# Editing a nanobody against a Ligilactobacillus agilis glycosyltransferase

The nanobody covers a patch of this glycosyltransferase where a strand runs through a proline-containing loop into a helix, which displays tyrosines among charged side chains.

Target sequence: MANLLALCPYVAYRNEQLLKDCVLIPYTFMTHLGYDVTVMTAQKEEFTYLDQLPGLKLDIVPTCPLEQWADYLVTYLKDYSKDIDVLFLFGMYGTYYPVVKYFKEHYRGKIILKADANSQWVGELINPSTPPYDYLIKNCDIISCEGSAMQNYLAKKWRRPVELIRNGSLKRDFNL

Starting nanobody: EVQLVESGGGLVQAGGSLRLSCVASGILVSKSTLAWYRQPPGNERDWVATILLDKTFYADSVKGRFTVSRDNAKNTLYLQMNSLEPEDTATYYCWDRKNDIWGQGTLVTVSS

Structure prediction before any mutation:
């Protein structure tokens, strides 16, 4: 059985679609592909629909200030007892640089990163020459975004394929 | 079967120090992710600090003043609180992440 770990650390979420996507997209790996799926998050109370998702494993962790999340996530992976066939990262954040580096050094699995393409700041952030983002762009096996215009823009700018996963596309399947 | 018991709370003047203890049973502190939370009077429970493996993590409000440690022989988690401020007044709780188990809490009151 293949194992998926999704990292959805605490961000000041007010975007219900992001919260649903960070759970529902990993959940489809379980329902459609037979994966053993764990979602790690600091925001248990934001997931009021968990009773509708039988078999989902939710791993609640303490909230950390932003500057400590990279070290926390690497330490969390060192403590993680299962193999990881898919690491799912939610958001394009520089804090993922040490996480991706550690994962590639210690695991053979694949990395999926879902960028938040609803925000023009994602494109503007990547304009600056920022070493953490260049590493993430080159070292994630799949990078996705939510809109076809942003998909085309990022694929050209990043010189790599960017997959389209539209926000809310899975919501109709789960009666949410 | 998993139990966490906090102790060491009390009344202390601003600038003072206290050490809180969380004695565990049913789990090994050495192999657990454990955290301290606090609930100020009339407010929600706030995260204070976490120990995971050999790493410790702190809320901005306590970093540099509070230190988490453990004594594996006594199966006990500690919170050393230095340079206490009135804003640190709260009931302090120990939490075991894996089992989602809380202690009963210990009250810390910091007077000005």
């Amino acid at each position: 059985m293949a194992n998926l770990l999704a990292l959805c650390p605490y961000v000041a979420y007010r975007n219900e679609q992001l919260l649903k996507d960070c759970v529902l997209i990993p959940y489809t790996f379980m329902t459609h592909l037979g994966y053993d799926v764990t979602v790690m998050t600091a925001q248990k109370e934001e997931f009021t629909y968990l009773d509708q998702l039988p078999g989902l494993k939710l791993d609640i962790v303490p909230t950390c200030p932003l500057e400590q999340w990279a070290d926390y996530l690497v330490t969390y992976l060192k403590d993680y007892s299962k193999d990881i066939d898919v690491l799912f990262l939610f958001g394009m954040y520089g804090t993922y640089y040490p996480v991706v580096k550690y994962f590639k050094e210690h695991y053979r699995g694949k990395i999926i990163l879902k960028a938040d393409a609803n925000s023009q700041w994602v494109g503007e952030l990547i304009n600056p020459s920022t070493p953490p983002y260049d590493y993430l762009i080159k070292n994630c096996d799949i990078i996705s975004c939510e809109g076809s215009a942003m998909q085309n823009y990022l694929a050209k700018k990043w010189r790599r394929p960017v997959e389209l996963i539209r926000n809310g596309s899975l919501k109709r399947d789960f009666n949410l | 079967e998993v139990q966490l018991v906090e102790s060491g709370g009390g009344l202390v003047q601003a600038g003072g120090s206290l050490r809180l203890s969380c004695v565990a049973s049913g789990i090994l502190v050495s192999k657990s992710t454990l955290a301290w939370y606090r609930q100020p009077p009339g407010n929600e429970r706030d995260w204070v600090a976490t120990i995971l493996l050999d790493k410790t993590f702190y809320a901005d409000s306590v970093k540099g003043r509070f230190t988490v440690s453990r004594d594996n022989a006594k199966n006990t988690l500690y919170l050393q609180m230095n340079s206490l401020e009135p804003e640190d007044t709260a009931t302090y709780y120990c939490w075991d992440r894996k089992n989602d188990i809380w202690g009963q809490g210990t009250l810390v009151t910091v007077s000005s």

Residues are numbered sequentially along each chain, not by an antibody scheme, and every edit is to the binder. All structures and outcomes here are computed, so they are plausible but have not been checked by experiment.

## CDR2 and CDR3 across the site

Q: What happens to the starting design with phenylalanine in place of Leu52 and histidine in place of Ala59, both in CDR2?

A: Computed binding goes down. Phenylalanine meets the same target residues as leucine (Tyr72, Thr75, Tyr76 and Asp79), and position 59 makes no lasting contact either way. Binder Leu53 loses target Lys78, and binder Lys55 loses target Thr75. The ring may displace its neighbours, but neither edit is tested alone.

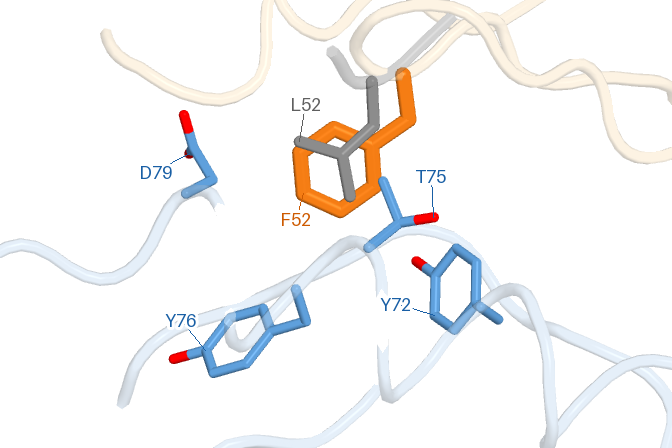
Phenylalanine (orange) in place of Leu52 (gray), with target Tyr72, Thr75, Tyr76 and Asp79 in blue. These views use one predicted model apiece and draw its polar contacts as dashes; some don't hold up in repeat predictions, and the text doesn't count them.

Q: How does a design fare with arginine in place of Thr50 and proline in place of Phe57?

A: Computed binding drops sharply, and no reliable pose emerges. Originally, Thr50 rests on target Pro62, and Phe57 on target Asp71 and Tyr72. Arginine may crowd the loop, while proline removes an aromatic face and constrains the backbone.

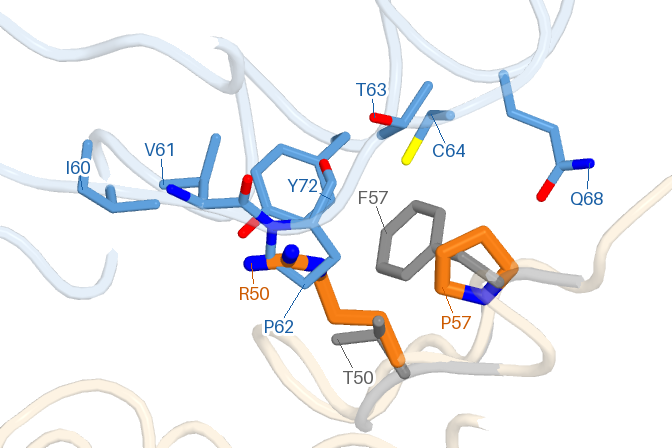
Arginine in place of Thr50 and proline in place of Phe57, overlaid on the earlier pose near target Pro62, Gln68 and Tyr72.

Q: What about leucine in place of Phe57 and glutamine in place of Arg97?

A: The pair is predicted to weaken binding greatly, leaving the binder's placement uncertain. Arg97, in CDR3, forms salt bridges with target Asp59 and Asp79 and lies against target Val61. Neutral glutamine cannot make those bridges, though losing the Phe57 ring could also matter.

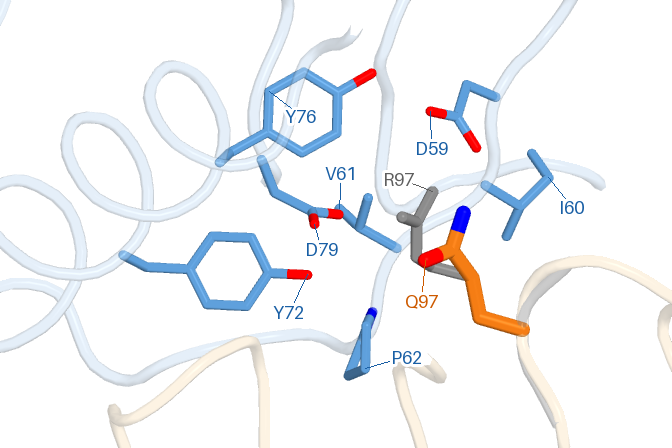
Glutamine in place of Arg97, overlaid on the earlier pose near target Asp59, Val61 and Asp79.

## The helix end and the target loop

Q: What does arginine in place of Leu53 do?

A: It is predicted to weaken binding. Both side chains lie against target Thr75, Lys78 and Asp79, so the contacts alone do not explain it. A positive charge may sit poorly beside that lysine.

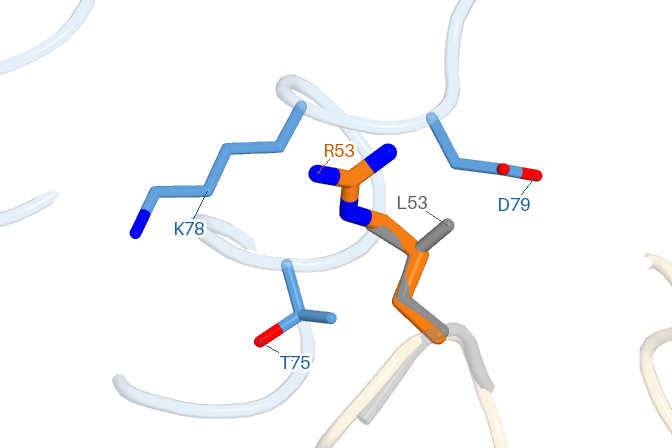
Arginine in place of Leu53, beside target Thr75, Lys78 and Asp79.

Q: What follows from valine in place of Ala35, in CDR1?

A: Computed binding goes up, and this design replaces the start as the running best. Alanine only grazes target Pro62, whereas valine's two extra carbons settle against the ring. That nonpolar contact apparently outweighs the loss of the bridge from binder Arg97 to target Asp79.

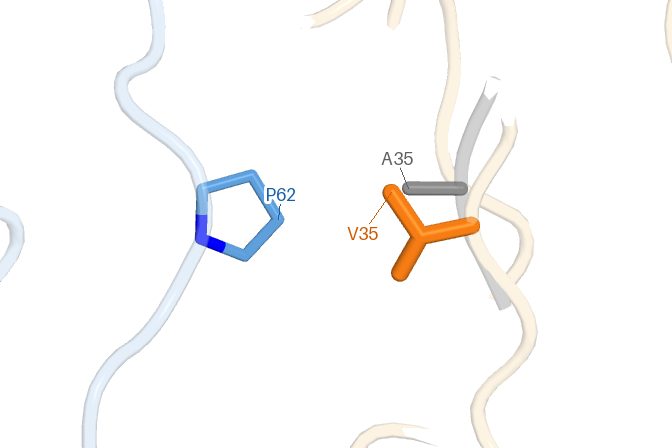
Valine in place of Ala35, beside target Pro62.

Q: With Val35 carried forward, what does lysine in place of Leu53 do?

A: Computed binding goes down. Lysine keeps leucine's contacts with target Thr75, Lys78 and Asp79 but gains no salt bridge. As with arginine, a nonpolar side chain seems to suit this spot better than a charged one.

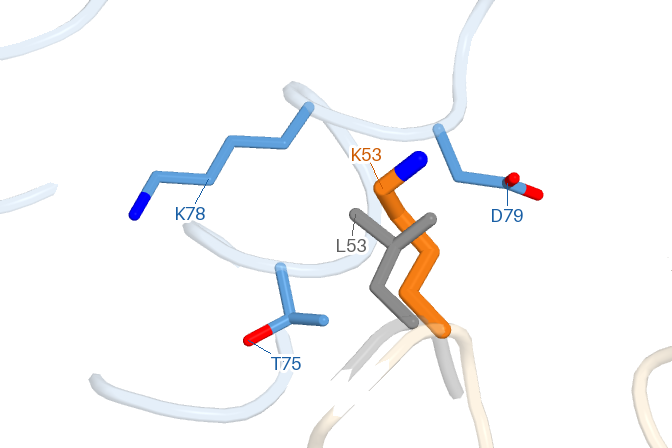
Lysine in place of Leu53, beside target Thr75, Lys78 and Asp79.

Q: What comes of valine in place of Leu53 and leucine in place of Arg97?

A: Computed binding falls steeply, with no dependable pose. In the running best, Arg97 bridges to target Asp59 and leans on target Ile60 and Val61. Leucine offers no charge for that bridge, and the shorter valine may fall short of the helix end. Either could contribute.

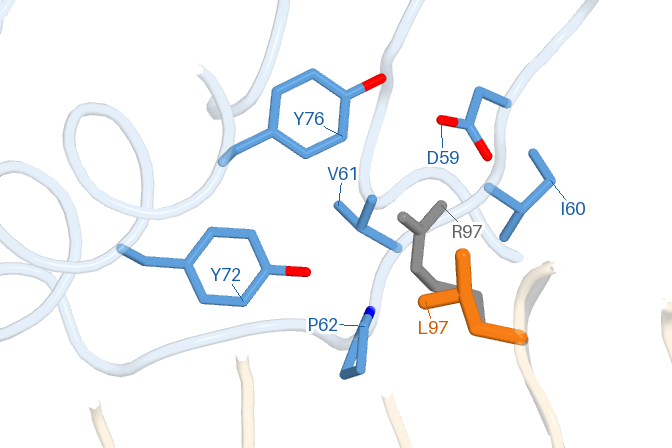
Leucine in place of Arg97, overlaid on the earlier pose near target Asp59, Ile60 and Val61.

Q: How does arginine in place of Leu53 fare alongside Val35?

A: Again it is predicted to weaken binding. Arginine retains target Thr75, Lys78 and Asp79 as neighbours and adds a hydrogen bond to the backbone of Lys78. That bond presumably does not repay the cost of putting a charge here.

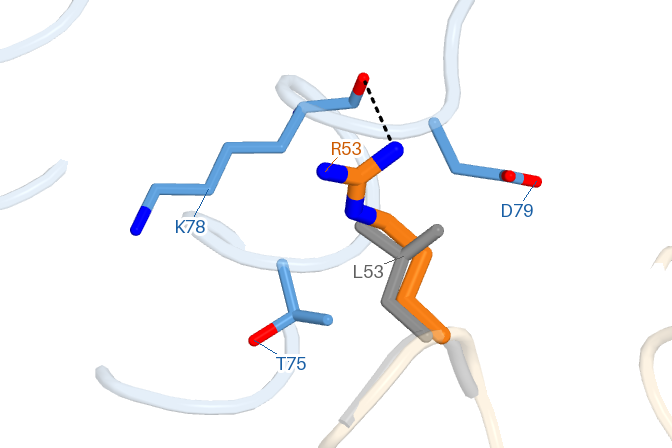
Arginine in place of Leu53, with target Thr75, Lys78 and Asp79.

## The helix face and the strand

Q: What is the effect of proline in place of Phe57 and serine in place of Arg97?

A: Computed binding goes far down, and the binder finds no convincing position. Proline is unlikely to cover target Asp71 and Tyr72 as phenylalanine does, and serine cannot form a salt bridge with target Asp59. The two losses cannot be separated.

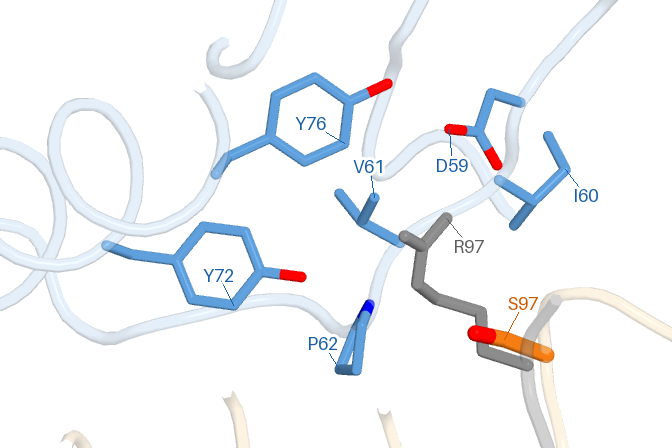
Serine in place of Arg97, overlaid on the earlier pose near target Asp59, Ile60 and Val61.

Q: And tryptophan in place of both Phe57 and Arg97?

A: This design is predicted to weaken binding severely, and its pose is unresolved. Position 57 stays aromatic but may be too bulky for target Asp71 and Tyr72, while position 97 gives up the charge that pairs with target Asp59.

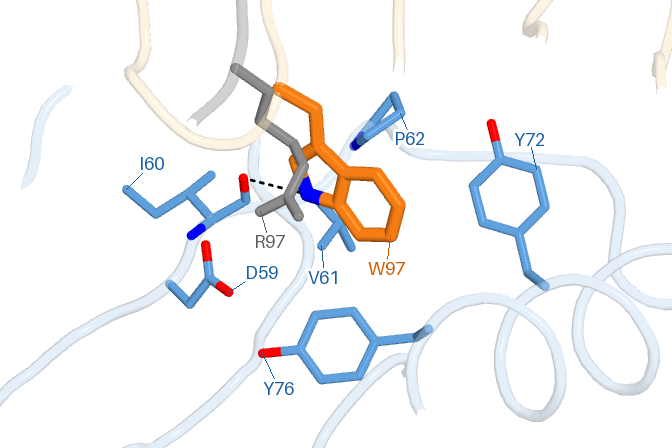
Tryptophan in place of Arg97, with target Asp59, Ile60 and Val61.

Q: What results from tyrosine in place of Phe57 and glutamine in place of Arg97?

A: Computed binding drops a long way, so the Val35 design remains the running best. The binder adopts a different pose. Tyr57 now touches target Gly94, Pro132 and Tyr133, hydrogen bonding to the last, and Gln97 touches target Asn127 and Thr130, hydrogen bonding to the threonine. These contacts appear to be poor substitutes for the helix packing and salt bridge.

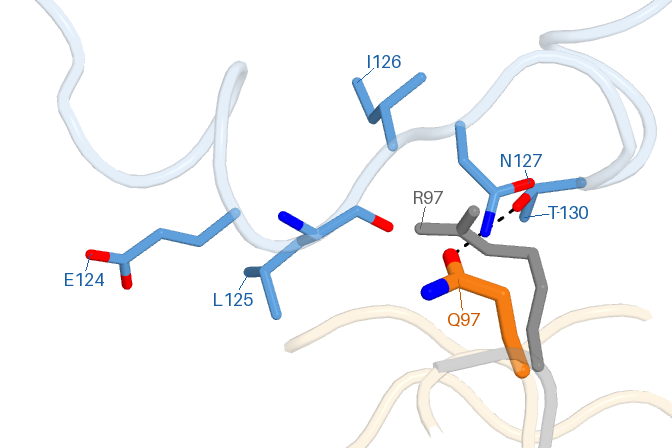
Glutamine in place of Arg97, with the old binder overlaid on the new pose near target Asn127 and Thr130.

## The helix tyrosines and nearby acids

Q: What happens with methionine in place of Leu52 and proline in place of Ala59?

A: Together they are predicted to strengthen binding, and both join the running best. Methionine keeps leucine's contacts with target Tyr72, Thr75, Tyr76 and Asp79, and proline brushes target Pro65 where alanine has no stable partner. Binder Thr33 gains a hydrogen bond to target Asp79, while binder Val35 leaves target Pro62.

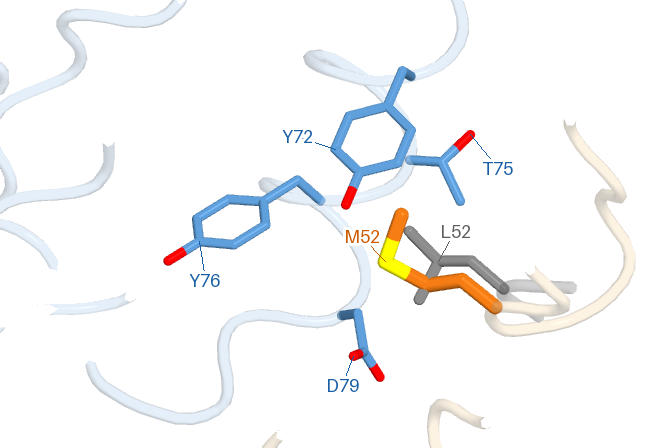
Methionine in place of Leu52, beside target Tyr72, Thr75, Tyr76 and Asp79.

Q: Keeping Pro59, what does leucine in place of Met52 do?

A: Computed binding goes down, which isolates a benefit from methionine, and Met52 stays. Position 52 keeps its neighbours, but binder Thr33 loses its bond to target Asp79 and binder Asp60 leaves target Pro65. Binder Val35 and Arg97 regain target Pro62 and Ile60, respectively. Flexible, unbranched methionine may seat the binder on the helix better than leucine or phenylalanine.

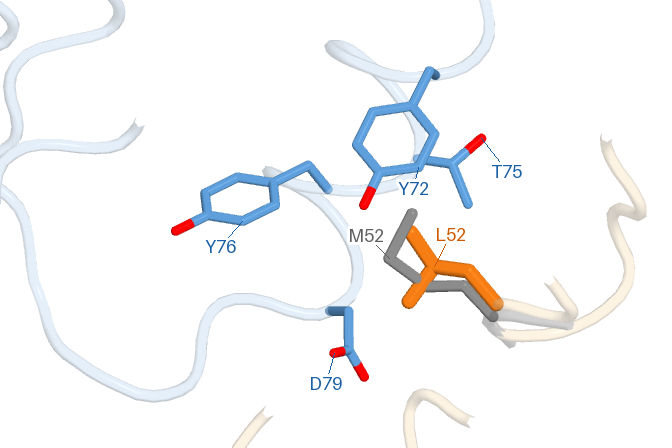
Leucine in place of Met52, beside target Tyr72, Thr75, Tyr76 and Asp79.

Q: What about alanine in place of Val35 and lysine in place of Arg97?

A: Computed binding goes up, and both edits are carried forward. Position 35 has no persistent contact before or after, and lysine preserves the bridge to target Asp59. Binder Trp47 loses target Pro65, and binder Lys98 loses a bridge to target Asp79. The contacts do not explain the gain, and neither edit can take sole credit.

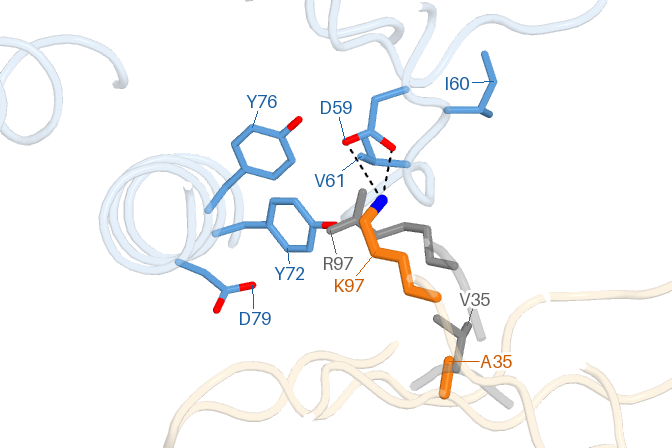
Lysine in place of Arg97 and alanine in place of Val35, with target Asp59, Val61 and Asp79.

## The charged edges of the site

Q: How does a design fare with asparagine in place of Leu53 and isoleucine in place of Pro59?

A: Computed binding goes down sharply. Asparagine only skims target Thr75, Lys78 and Asp79, where leucine sits snugly, and isoleucine grazes target Pro65 much as proline does. Binder Trp47 gains target Thr63 and Pro65, and binder Trp95 gains target Pro62. Lost helix packing is a plausible cause, though proline's rigidity may also matter.

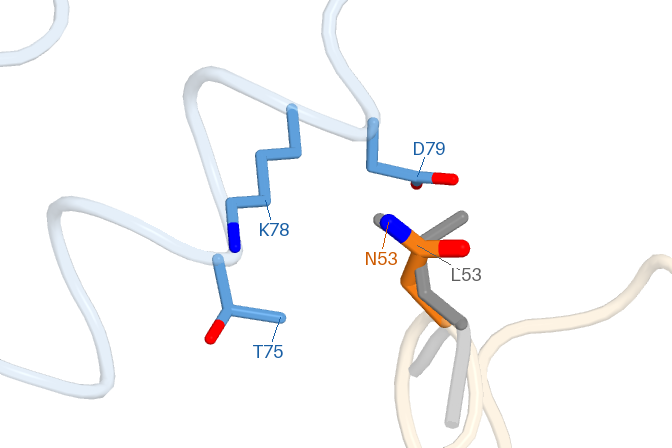
Asparagine in place of Leu53, with target Thr75, Lys78 and Asp79.

Q: What follows from leucine in place of Lys55 and arginine in place of Lys97?

A: The edits are predicted to weaken binding greatly, with no trustworthy pose. Lys55 bridges to target Asp71 and rests on target Thr75, while Lys97 bridges to target Asp59. Earlier designs dock with Arg97, so the lost charge at 55 is the likelier cause, although it is not tested alone.

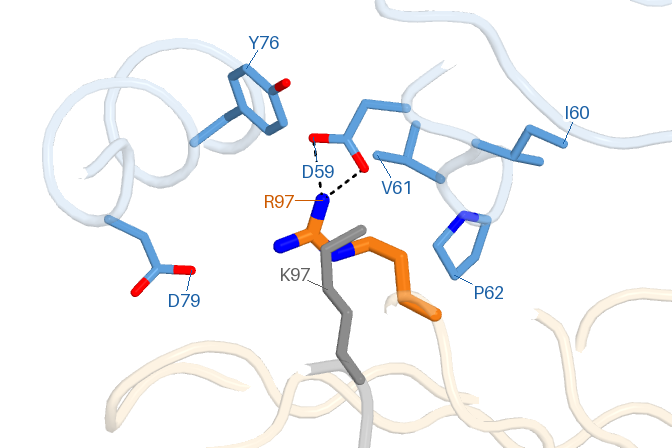
Arginine in place of Lys97, with target Asp59, Val61 and Asp79.

Q: What does arginine in place of both Leu53 and Lys97 do?

A: Computed binding falls heavily, and neither edit is kept. Arg53 touches the same target residues as leucine, and Arg97 bridges to target Asp79 as well as Asp59, so the contacts give no clear reason. Arg53 alone costs less in earlier designs, which tentatively suggests that Arg97 adds to the loss.

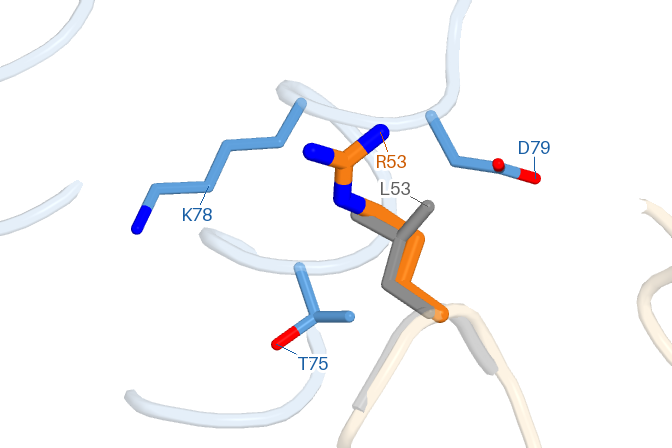
Arginine in place of Leu53, near target Thr75, Lys78 and Asp79.

## The whole interface

The best design overall is: EVQLVESGGGLVQAGGSLRLSCVASGILVSKSTLAWYRQPPGNERDWVATIMLDKTFYPDSVKGRFTVSRDNAKNTLYLQMNSLEPEDTATYYCWDKKNDIWGQGTLVTVSS

It carries methionine in place of Leu52, proline in place of Ala59 and lysine in place of Arg97, with position 35 back to alanine. Its computed binding is far above the start's, and its interface is predicted with confidence.

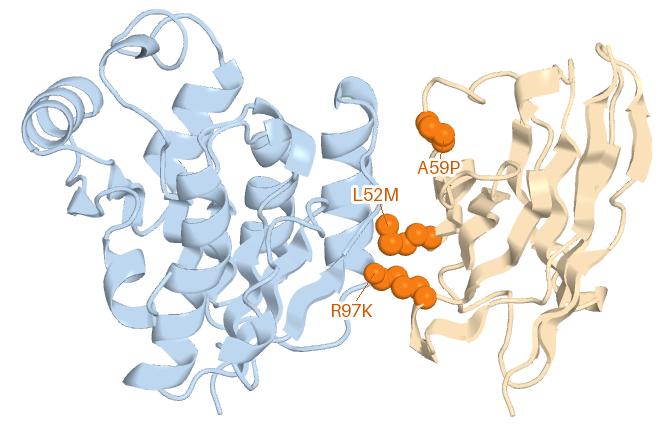
The final complex, with the target pale blue, the binder pale orange and the side chains that differ from the start as orange spheres.

Along the target helix, the predictions favor a nonpolar CDR2 surface: flexible Met52 against target Tyr72 and Tyr76, Leu53 against target Thr75, Lys78 and Asp79, and Phe57 against target Asp71 and Tyr72. Around it they favor positive partners for the target's acids, with Lys55 meeting target Asp71 and Lys97 meeting target Asp59.

Unedited residues complete the modelled interface. Binder Trp47 covers target Pro62 and Cys64, binder Lys63 bridges to target Glu67, binder Thr33 hydrogen bonds to target Asp79, and binder Tyr58 makes a backbone hydrogen bond with target Gln68.

The predictions disfavor a positive charge at binder position 53. They also disfavor designs that shorten Leu53, replace Phe57 or remove the charge at 55 or 97, although that evidence comes only from paired edits. Overall, they favor preserving the helix packing and its flanking charge pairs over adding a hydrogen bond or salt bridge at their expense.